Mutations in a nanobody directed against a GAF domain-containing protein

The target was a GAF domain-containing protein from Gammaproteobacteria.

Target sequence, possibly a single domain of the protein: MPFVNIKQSFSEWQERLNTLAEHSGLHSILIMESKPDTMEVVVANEQPIYHVGDCGPKSRQPGCHELYCERVVDTAQPVFIPDASIDDEWKGNEDYVKFNLGVYLGFPLVNQGVVVGTICALNDKTFDFNEGSPSVCSELVQLKTDIELAF

Starting nanobody, numbered sequentially rather than by an antibody scheme: QVQLQESGGGLVQPGGSLRLSCAASGFPLLAYYMSWVRQAPGEGREWVSAISWDESEIYYADSVKGRFTIARDNVKNTLYLLMDSLKSDDTAVYYCARMRGGDLLSDEGAIWGQGTQVTVSS

The predicted pose of the binder on its target:
Amino acid sequence: MPFVNIKQSFSEWQERLNTLAEHSGLHSILIMESKPDTMEVVVANEQPIYHVGDCGPKSRQPGCHELYCERVVDTAQPVFIPDASIDDEWKGNEDYVKFNLGVYLGFPLVNQGVVVGTICALNDKTFDFNEGSPSVCSELVQLKTDIELAF
Amino acid sequence: QVQLQESGGGLVQPGGSLRLSCAASGFPLLAYYMSWVRQAPGEGREWVSAISWDESEIYYADSVKGRFTIARDNVKNTLYLLMDSLKSDDTAVYYCARMRGGDLLSDEGAIWGQGTQVTVSS
Repeated sequence: MPFVNIKQSFSEWQERLNTLAEHSGLHSILIMESKPDTMEVVVANEQPIYHVGDCGPKSRQPGCHELYCERVVDTAQPVFIPDASIDDEWKGNEDYVKFNLGVYLGFPLVNQGVVVGTICALNDKTFDFNEGSPSVCSELVQLKTDIELAF
Repeated sequence: QVQLQESGGGLVQPGGSLRLSCAASGFPLLAYYMSWVRQAPGEGREWVSAISWDESEIYYADSVKGRFTIARDNVKNTLYLLMDSLKSDDTAVYYCARMRGGDLLSDEGAIWGQGTQVTVSS
């Protein structure tokens, strides 16, 4: 329900994500929907790992590790992981283990007081989110604002 | 890597003003609650002010409300404390802190700077 307008304007949102990824050098920028048992990709920049409709199981399912975006949804707070390889909490995370995506910055997407998803970035190399004018971090926050207005 | 560096302290007369700066490196300020905490000689740490990651929440201790202003500059990734109408009771080492999550009442997991001395004396 909150993501209907985003899906109807998919090409515009994907172009915005592509532009930020290309300008910044980030590997992945994702708009994710939180469902009861999964996190689902709604929009992704073009890259080989994440595609629209891909789902990751949440950790309360047996045998599943906590997802980066799951933490954002559950805490309603941003999450910044500068390097999962040296973080005891995250070094077993499947996106890091399987795809070498050990850098994460994510922000909650809120609809009427409820966290319904995330806008986030992942990278396979160290990344300075304070680079740029405006900074990449500020651009992700602006995307959060614009997405929330489109709900 | 993660580092907080305070500056701008010094000796000032009562009624004077100072601006403290806290330069952050290794993380974006926009992802965290940030706070100022002070410690007077021989006393415990006293919470002074806090600002949420999205600036929707800004808090001040009663002892400084109306005199101090917390702010940040996202271009410089720097937190500020603007202090006006300073009193001798404001004499302390001032620390900036990156708070863990949104819990302003707990210092568990917080990252601290080295501190900057503010001395209010005639």

Nothing was assayed; all structures and effects on binding were predicted by a model.

The first candidate, F27W in CDR1, had a far lower predicted affinity than the starting nanobody, which served as the reference. The binder's Phe27 lay against target Phe80 and made a backbone hydrogen bond to target Asn130. With tryptophan there, the model could not place the nanobody reliably, which suggested that the larger ring did not fit.

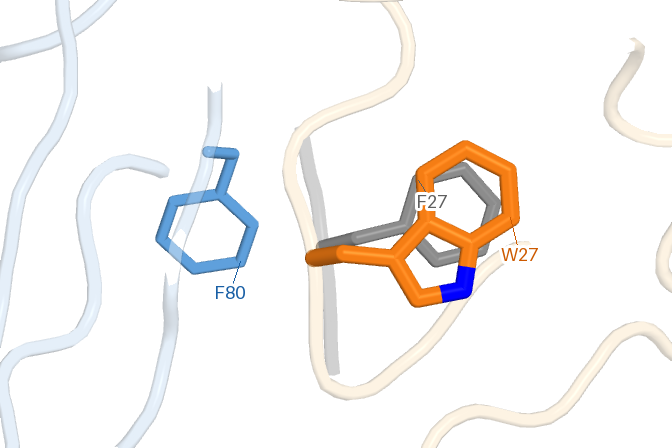
F27W is shown with the old side chain in gray, the new one in orange and target Phe80 in blue. Dashes in these pictures mark polar contacts in a single prediction; a bond that most other predictions lack is treated as absent in the text.

L30K, also in CDR1, was predicted to weaken binding greatly. Leu30 had rested on target Cys137, Ser138 and Val141, and the lysine variant had no dependable binding mode. This helical patch is largely nonpolar and probably offered little to offset the cost of burying a charge.

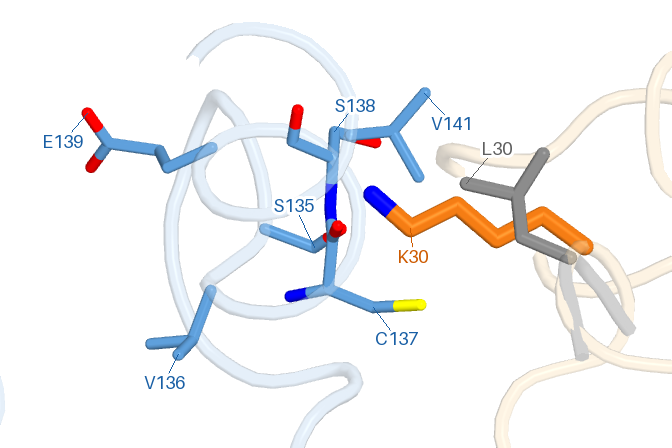
L30K is laid onto the earlier design's pose, near target Cys137, Ser138 and Val141.

Together, the CDR1 mutations F27V and P28S were predicted to destabilize the complex severely. In the reference, both residues contacted target Phe80, and Pro28 also reached target Cys137. The candidate could not be positioned with confidence. It had lost both an aromatic ring and a proline that restrains the backbone, and either loss could have been responsible.

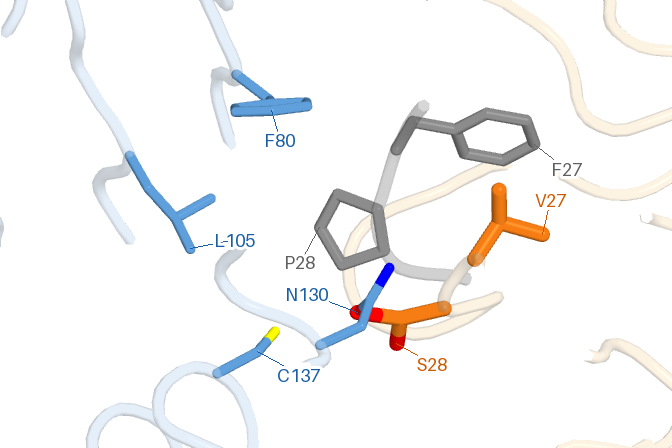
F27V and P28S are shown with target Phe80, Leu105, Asn130 and Cys137.

In CDR2, W53I gave a much lower predicted affinity. Trp53 had spanned target Pro78, Phe107, Pro108 and Lys144, whereas the isoleucine variant yielded no trustworthy complex. A broad, flat indole suits proline rings, aromatic groups and the aliphatic stem of lysine, and a smaller, branched side chain presumably could not cover the same surface.

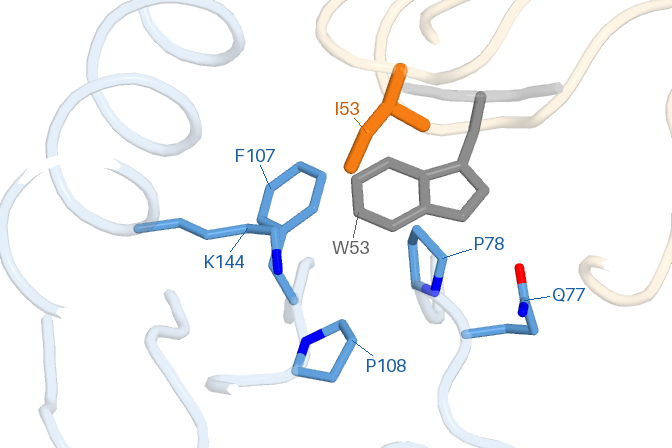
W53I is shown with target Gln77, Pro78, Phe107, Pro108 and Lys144.

G26M in CDR1 left predicted affinity about the same. Glycine and methionine alike only grazed target Phe80, so the added side chain apparently found nothing useful to engage. The starting nanobody remained the reference.

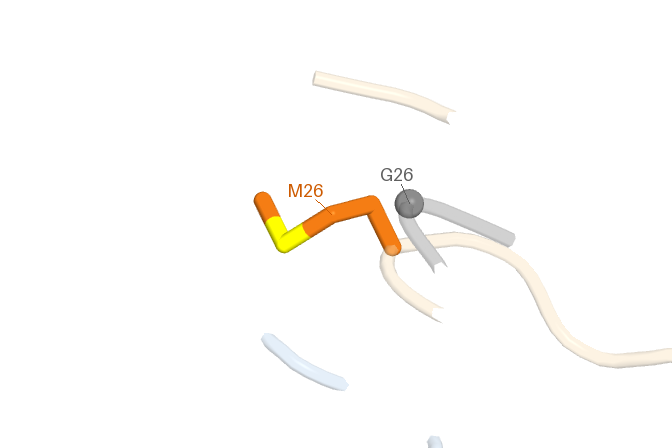
G26M is shown with no target residue close enough to be drawn.

Y33A in CDR1 was predicted to strengthen binding. Tyr33 had made only marginal contact with target Gln77, and Ala33 had no consistent contact with the target. The ring thus appeared dispensable, although the contacts did not explain why removing it helped. This candidate became the reference.

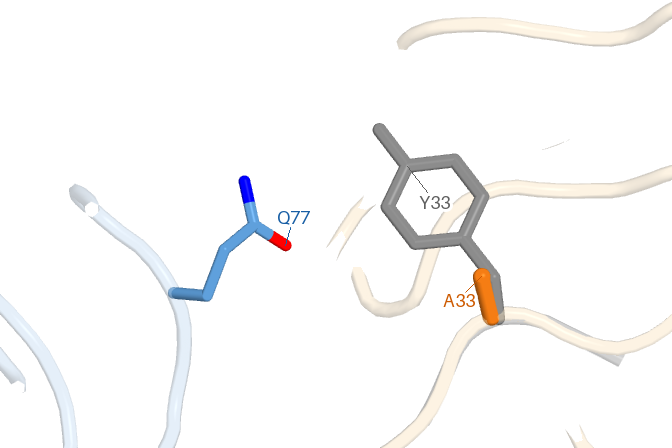
Y33A is shown with target Gln77.

Made on that background, L30V in CDR1 gave a higher predicted affinity. In the reference, Leu30 contacted target Cys137 and Val141; Val30 kept those partners and also met target Phe107. The shorter side chain may have settled more neatly between the helix and the strand bearing Phe107 while keeping the site nonpolar. L30V was carried forward with Y33A.

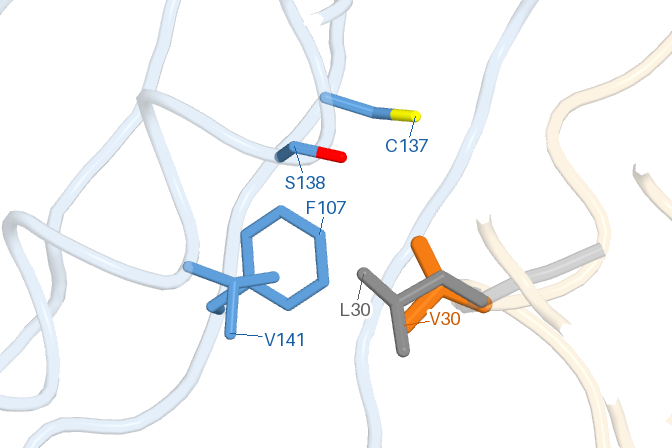
L30V is shown with target Phe107, Cys137, Ser138 and Val141.

Combining F27N and Y32R in CDR1 was predicted to diminish binding sharply. The binder's Phe27 and Tyr32 had both leaned on target Phe80, and the model found no convincing arrangement without them. Polar and charged replacements were probably poor partners for that phenyl ring, although this candidate could not separate their effects.

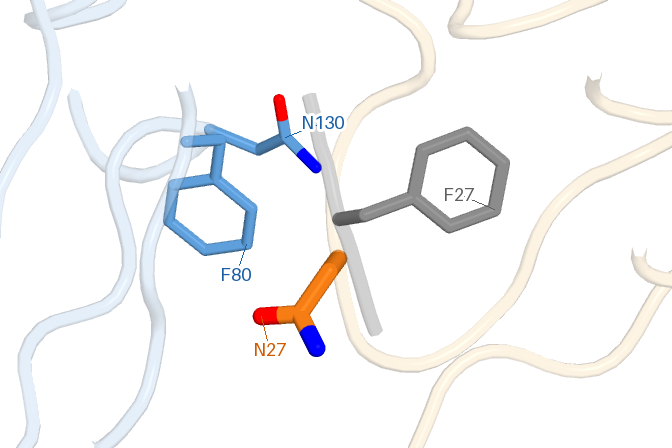
F27N is laid onto the earlier design's pose, beside target Phe80 and Asn130.

Predicted affinity was lower for V30F in CDR1 paired with G101S in CDR3. Phe30 reached the same target residues as valine, namely Phe107, Cys137 and Val141, so its extra bulk brought no new partner. Ser101 formed a hydrogen bond to the backbone of target Pro78, whereas Gly101 had only brushed target Gln77. Crowding at position 30 or the loss of glycine's flexibility might have outweighed the new bond. Neither mutation was kept.

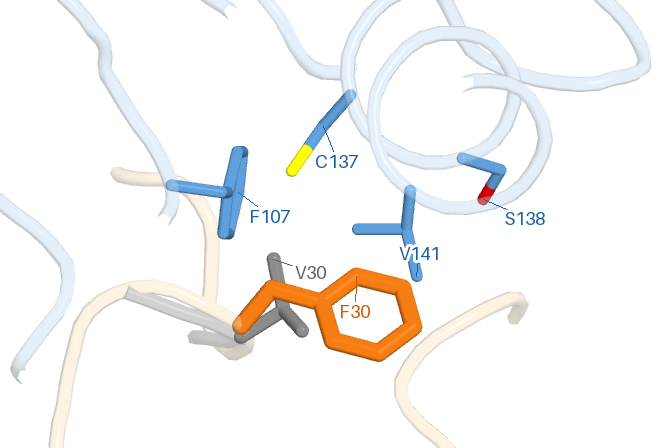
V30F is shown with target Phe107, Cys137, Ser138 and Val141.

The CDR2 mutation W53N was predicted to weaken binding. Asn53 still touched target Pro78 but gave up the tryptophan's contacts with target Phe107, Pro108 and Lys144. Taken with W53I, this suggested that the site needed a large ring surface, which neither a polar nor a nonpolar smaller residue supplied.

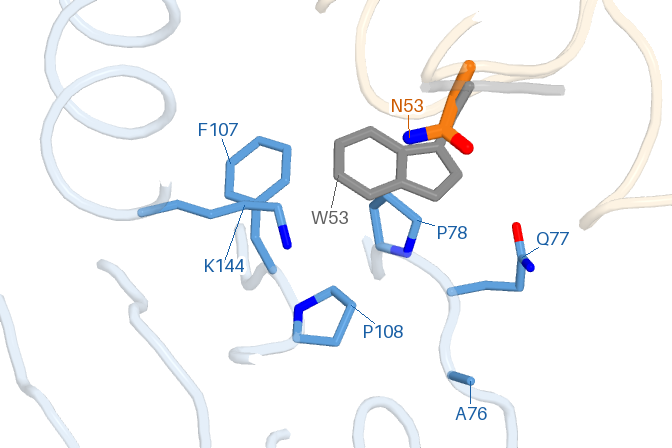
W53N is shown with target Pro78, Phe107, Pro108 and Lys144.

A31V in CDR1 was predicted to destabilize the complex markedly. Ala31 had lain just within reach of target Pro78, Phe80 and Leu105, and valine pressed against all of them as well as target Phe107. Elsewhere in the loop, however, Pro28 lost target Leu105 and Tyr32 lost target Phe80. The added methyl groups seemed to wedge the loop out of position, so that closer contact at one residue came at its neighbors' expense.

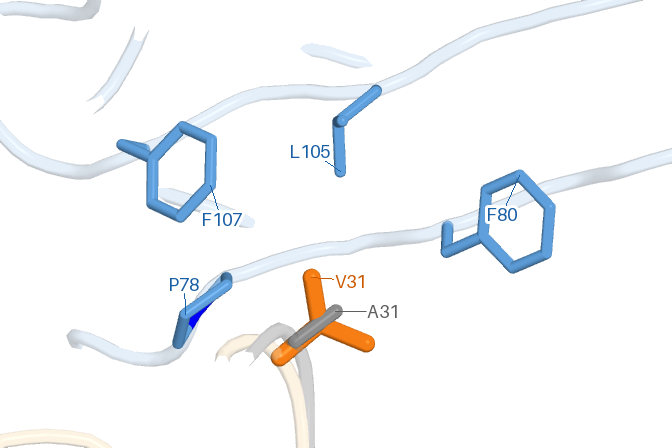
A31V is shown with target Pro78, Phe80, Leu105 and Phe107.

The CDR3 pair R100Y and G101H was predicted to boost binding. Arg100 had formed a salt bridge with target Glu89, which Tyr100 only skimmed. His101 lay against Arg71 on a target helix, replacing the glycine's faint contact with target Gln77. An imidazole ring can stack on arginine, and exposed salt bridges often contribute little, so the exchange may have been favorable overall. Neither mutation was tested alone, and both joined Y33A and L30V in the reference.

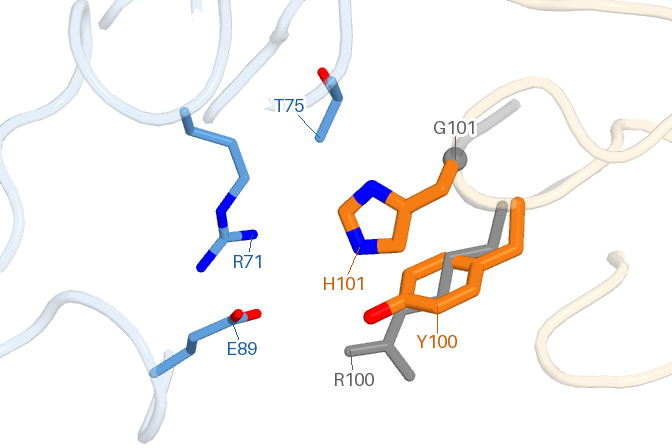
R100Y and G101H are shown with target Arg71, Thr75 and Glu89.

With F27L in CDR1, predicted affinity was far lower. Leu27 preserved both the contact with target Phe80 and the backbone hydrogen bond to target Asn130, and the binder's framework residue Asn77 gained a contact with that same asparagine. These contacts did not account for the result. Since tryptophan had also fared badly, the particular size and flat shape of phenylalanine may have mattered.

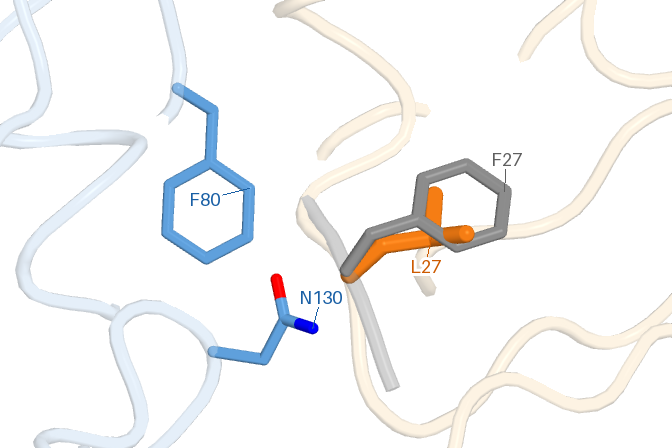
F27L is shown with target Phe80 and Asn130.

P28L in CDR1 was predicted to diminish binding substantially. Pro28 had sat against target Phe80, Leu105 and Cys137; leucine retained Phe80 and Leu105 but exchanged Cys137 for target Phe129. The disturbance spread along the binder's loop: Phe27 lost its hydrogen bond to target Asn130, Val30 lost target Val141, and Tyr32 lost target Phe80. Proline therefore appeared to hold CDR1 in a shape that let its neighbors engage.

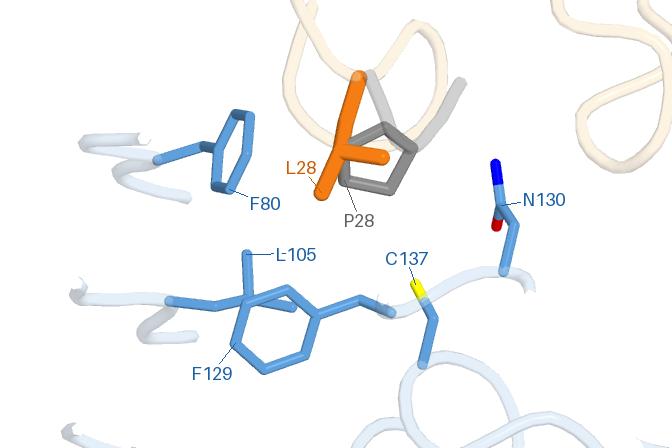
P28L is shown with target Phe80, Leu105, Phe129, Asn130 and Cys137.

The candidate carrying A31Y in CDR1 had a much lower predicted affinity. Where alanine had fitted lightly beside target Pro78, Phe80 and Leu105, tyrosine left the nanobody without a reliable placement. As with A31V, the likely cause was a lack of room for much more than a methyl group.

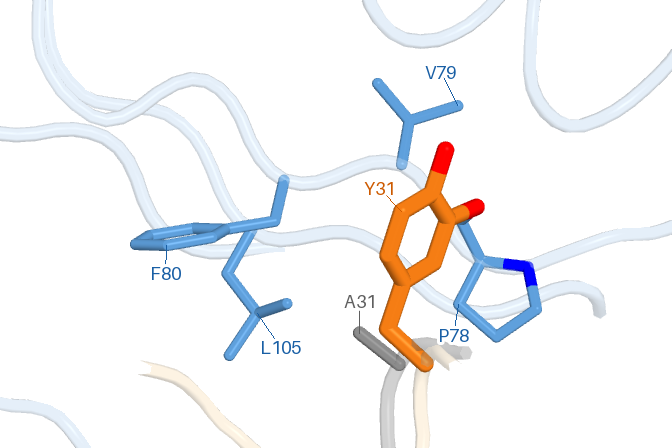
A31Y is shown with target Pro78, Val79, Phe80 and Leu105.

V30I and Y32L, introduced together in CDR1, were predicted to weaken binding severely. Val30 had nestled among target Phe107, Cys137 and Val141, with Tyr32 on target Phe80, but the candidate's binding geometry was uncertain. Nonpolar character alone was evidently insufficient. The cause could have been the extra bulk at position 30, the missing ring at position 32, or both.

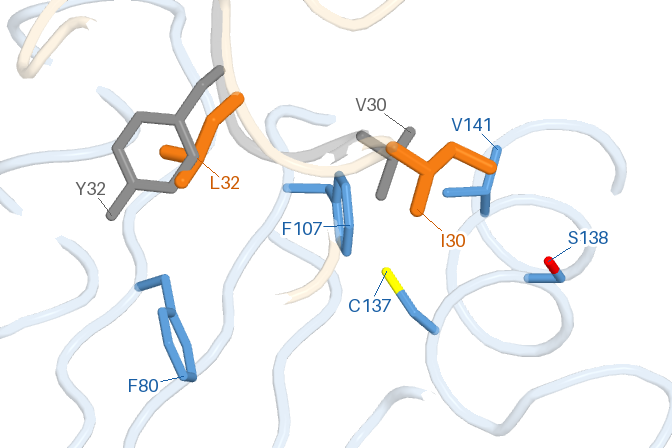
V30I and Y32L are shown with target Phe80, Phe107, Cys137, Ser138 and Val141.

On its own, Y32R in CDR1 was predicted to destabilize the complex greatly. Arg32 made no lasting contact in place of the tyrosine's with target Phe80. In addition, the binder's Val30 parted from target Cys137 and its His101 from target Arg71. This isolated a mutation previously paired with F27N, and suggested that the tyrosine ring helped seat both CDR1 and CDR3 in a way that a flexible, charged side chain could not.

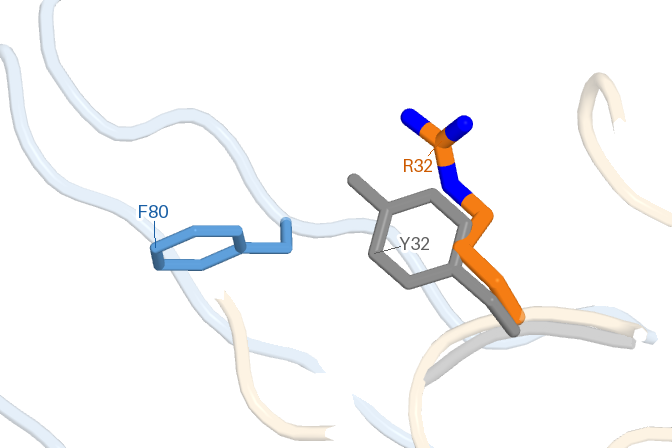
Y32R is shown with target Phe80.

P28H in CDR1 gave a far lower predicted affinity. Proline had fitted against target Phe80, Leu105 and Cys137, while the histidine variant produced no well-defined complex. Like leucine, histidine is larger than proline and lacks its backbone constraint, either of which could have upset the loop.

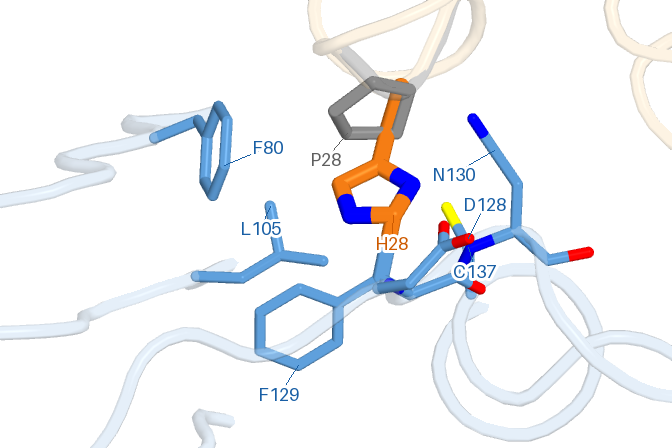
P28H is shown with target Phe80, Leu105, Asp128, Phe129, Asn130 and Cys137.

The best design overall carried L30V, Y33A, R100Y and G101H. Its predicted affinity was far higher than that of the starting nanobody, and its interface was modelled with confidence.

Final sequence: QVQLQESGGGLVQPGGSLRLSCAASGFPLVAYAMSWVRQAPGEGREWVSAISWDESEIYYADSVKGRFTIARDNVKNTLYLLMDSLKSDDTAVYYCARMYHGDLLSDEGAIWGQGTQVTVSS

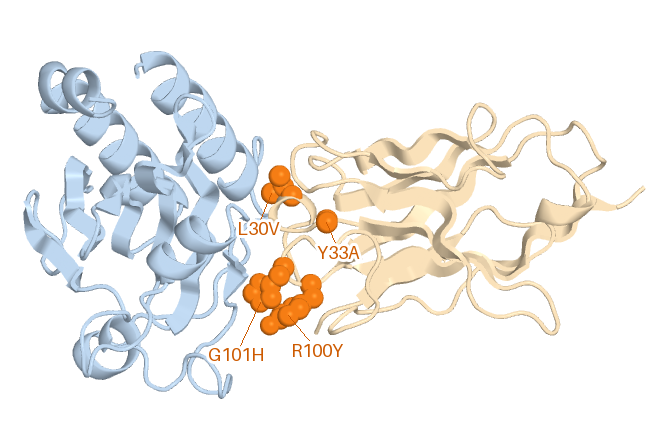
The whole final complex is shown with the target in pale blue, the binder in pale orange and the side chains that differ from the start as orange spheres.

Against this target, the predictions favored a closely fitted, mostly nonpolar interface carried by CDR1 and by Trp53 of CDR2. The binder's Phe27 and Tyr32 supplied aromatic rings for target Phe80, with Phe27 also making a backbone hydrogen bond to target Asn130. A rigid Pro28 suited target Phe80, Leu105 and Cys137, a compact Val30 suited target Phe107, Cys137 and Val141, and the broad ring of Trp53 covered target Pro78, Phe107, Pro108 and Lys144. Alanine was preferred at binder positions 31 and 33, while position 26 tolerated methionine without benefit. In CDR3, Tyr100 and His101 were favored as a pair, with the histidine against target Arg71.

The predictions disfavored positive charge at binder positions 30 and 32, added bulk at 31, smaller residues at 53, and every tested replacement of Phe27 or Pro28. They also gave no reason to pursue new contacts for their own sake, particularly when those contacts drew the rest of CDR1 away from target Phe80.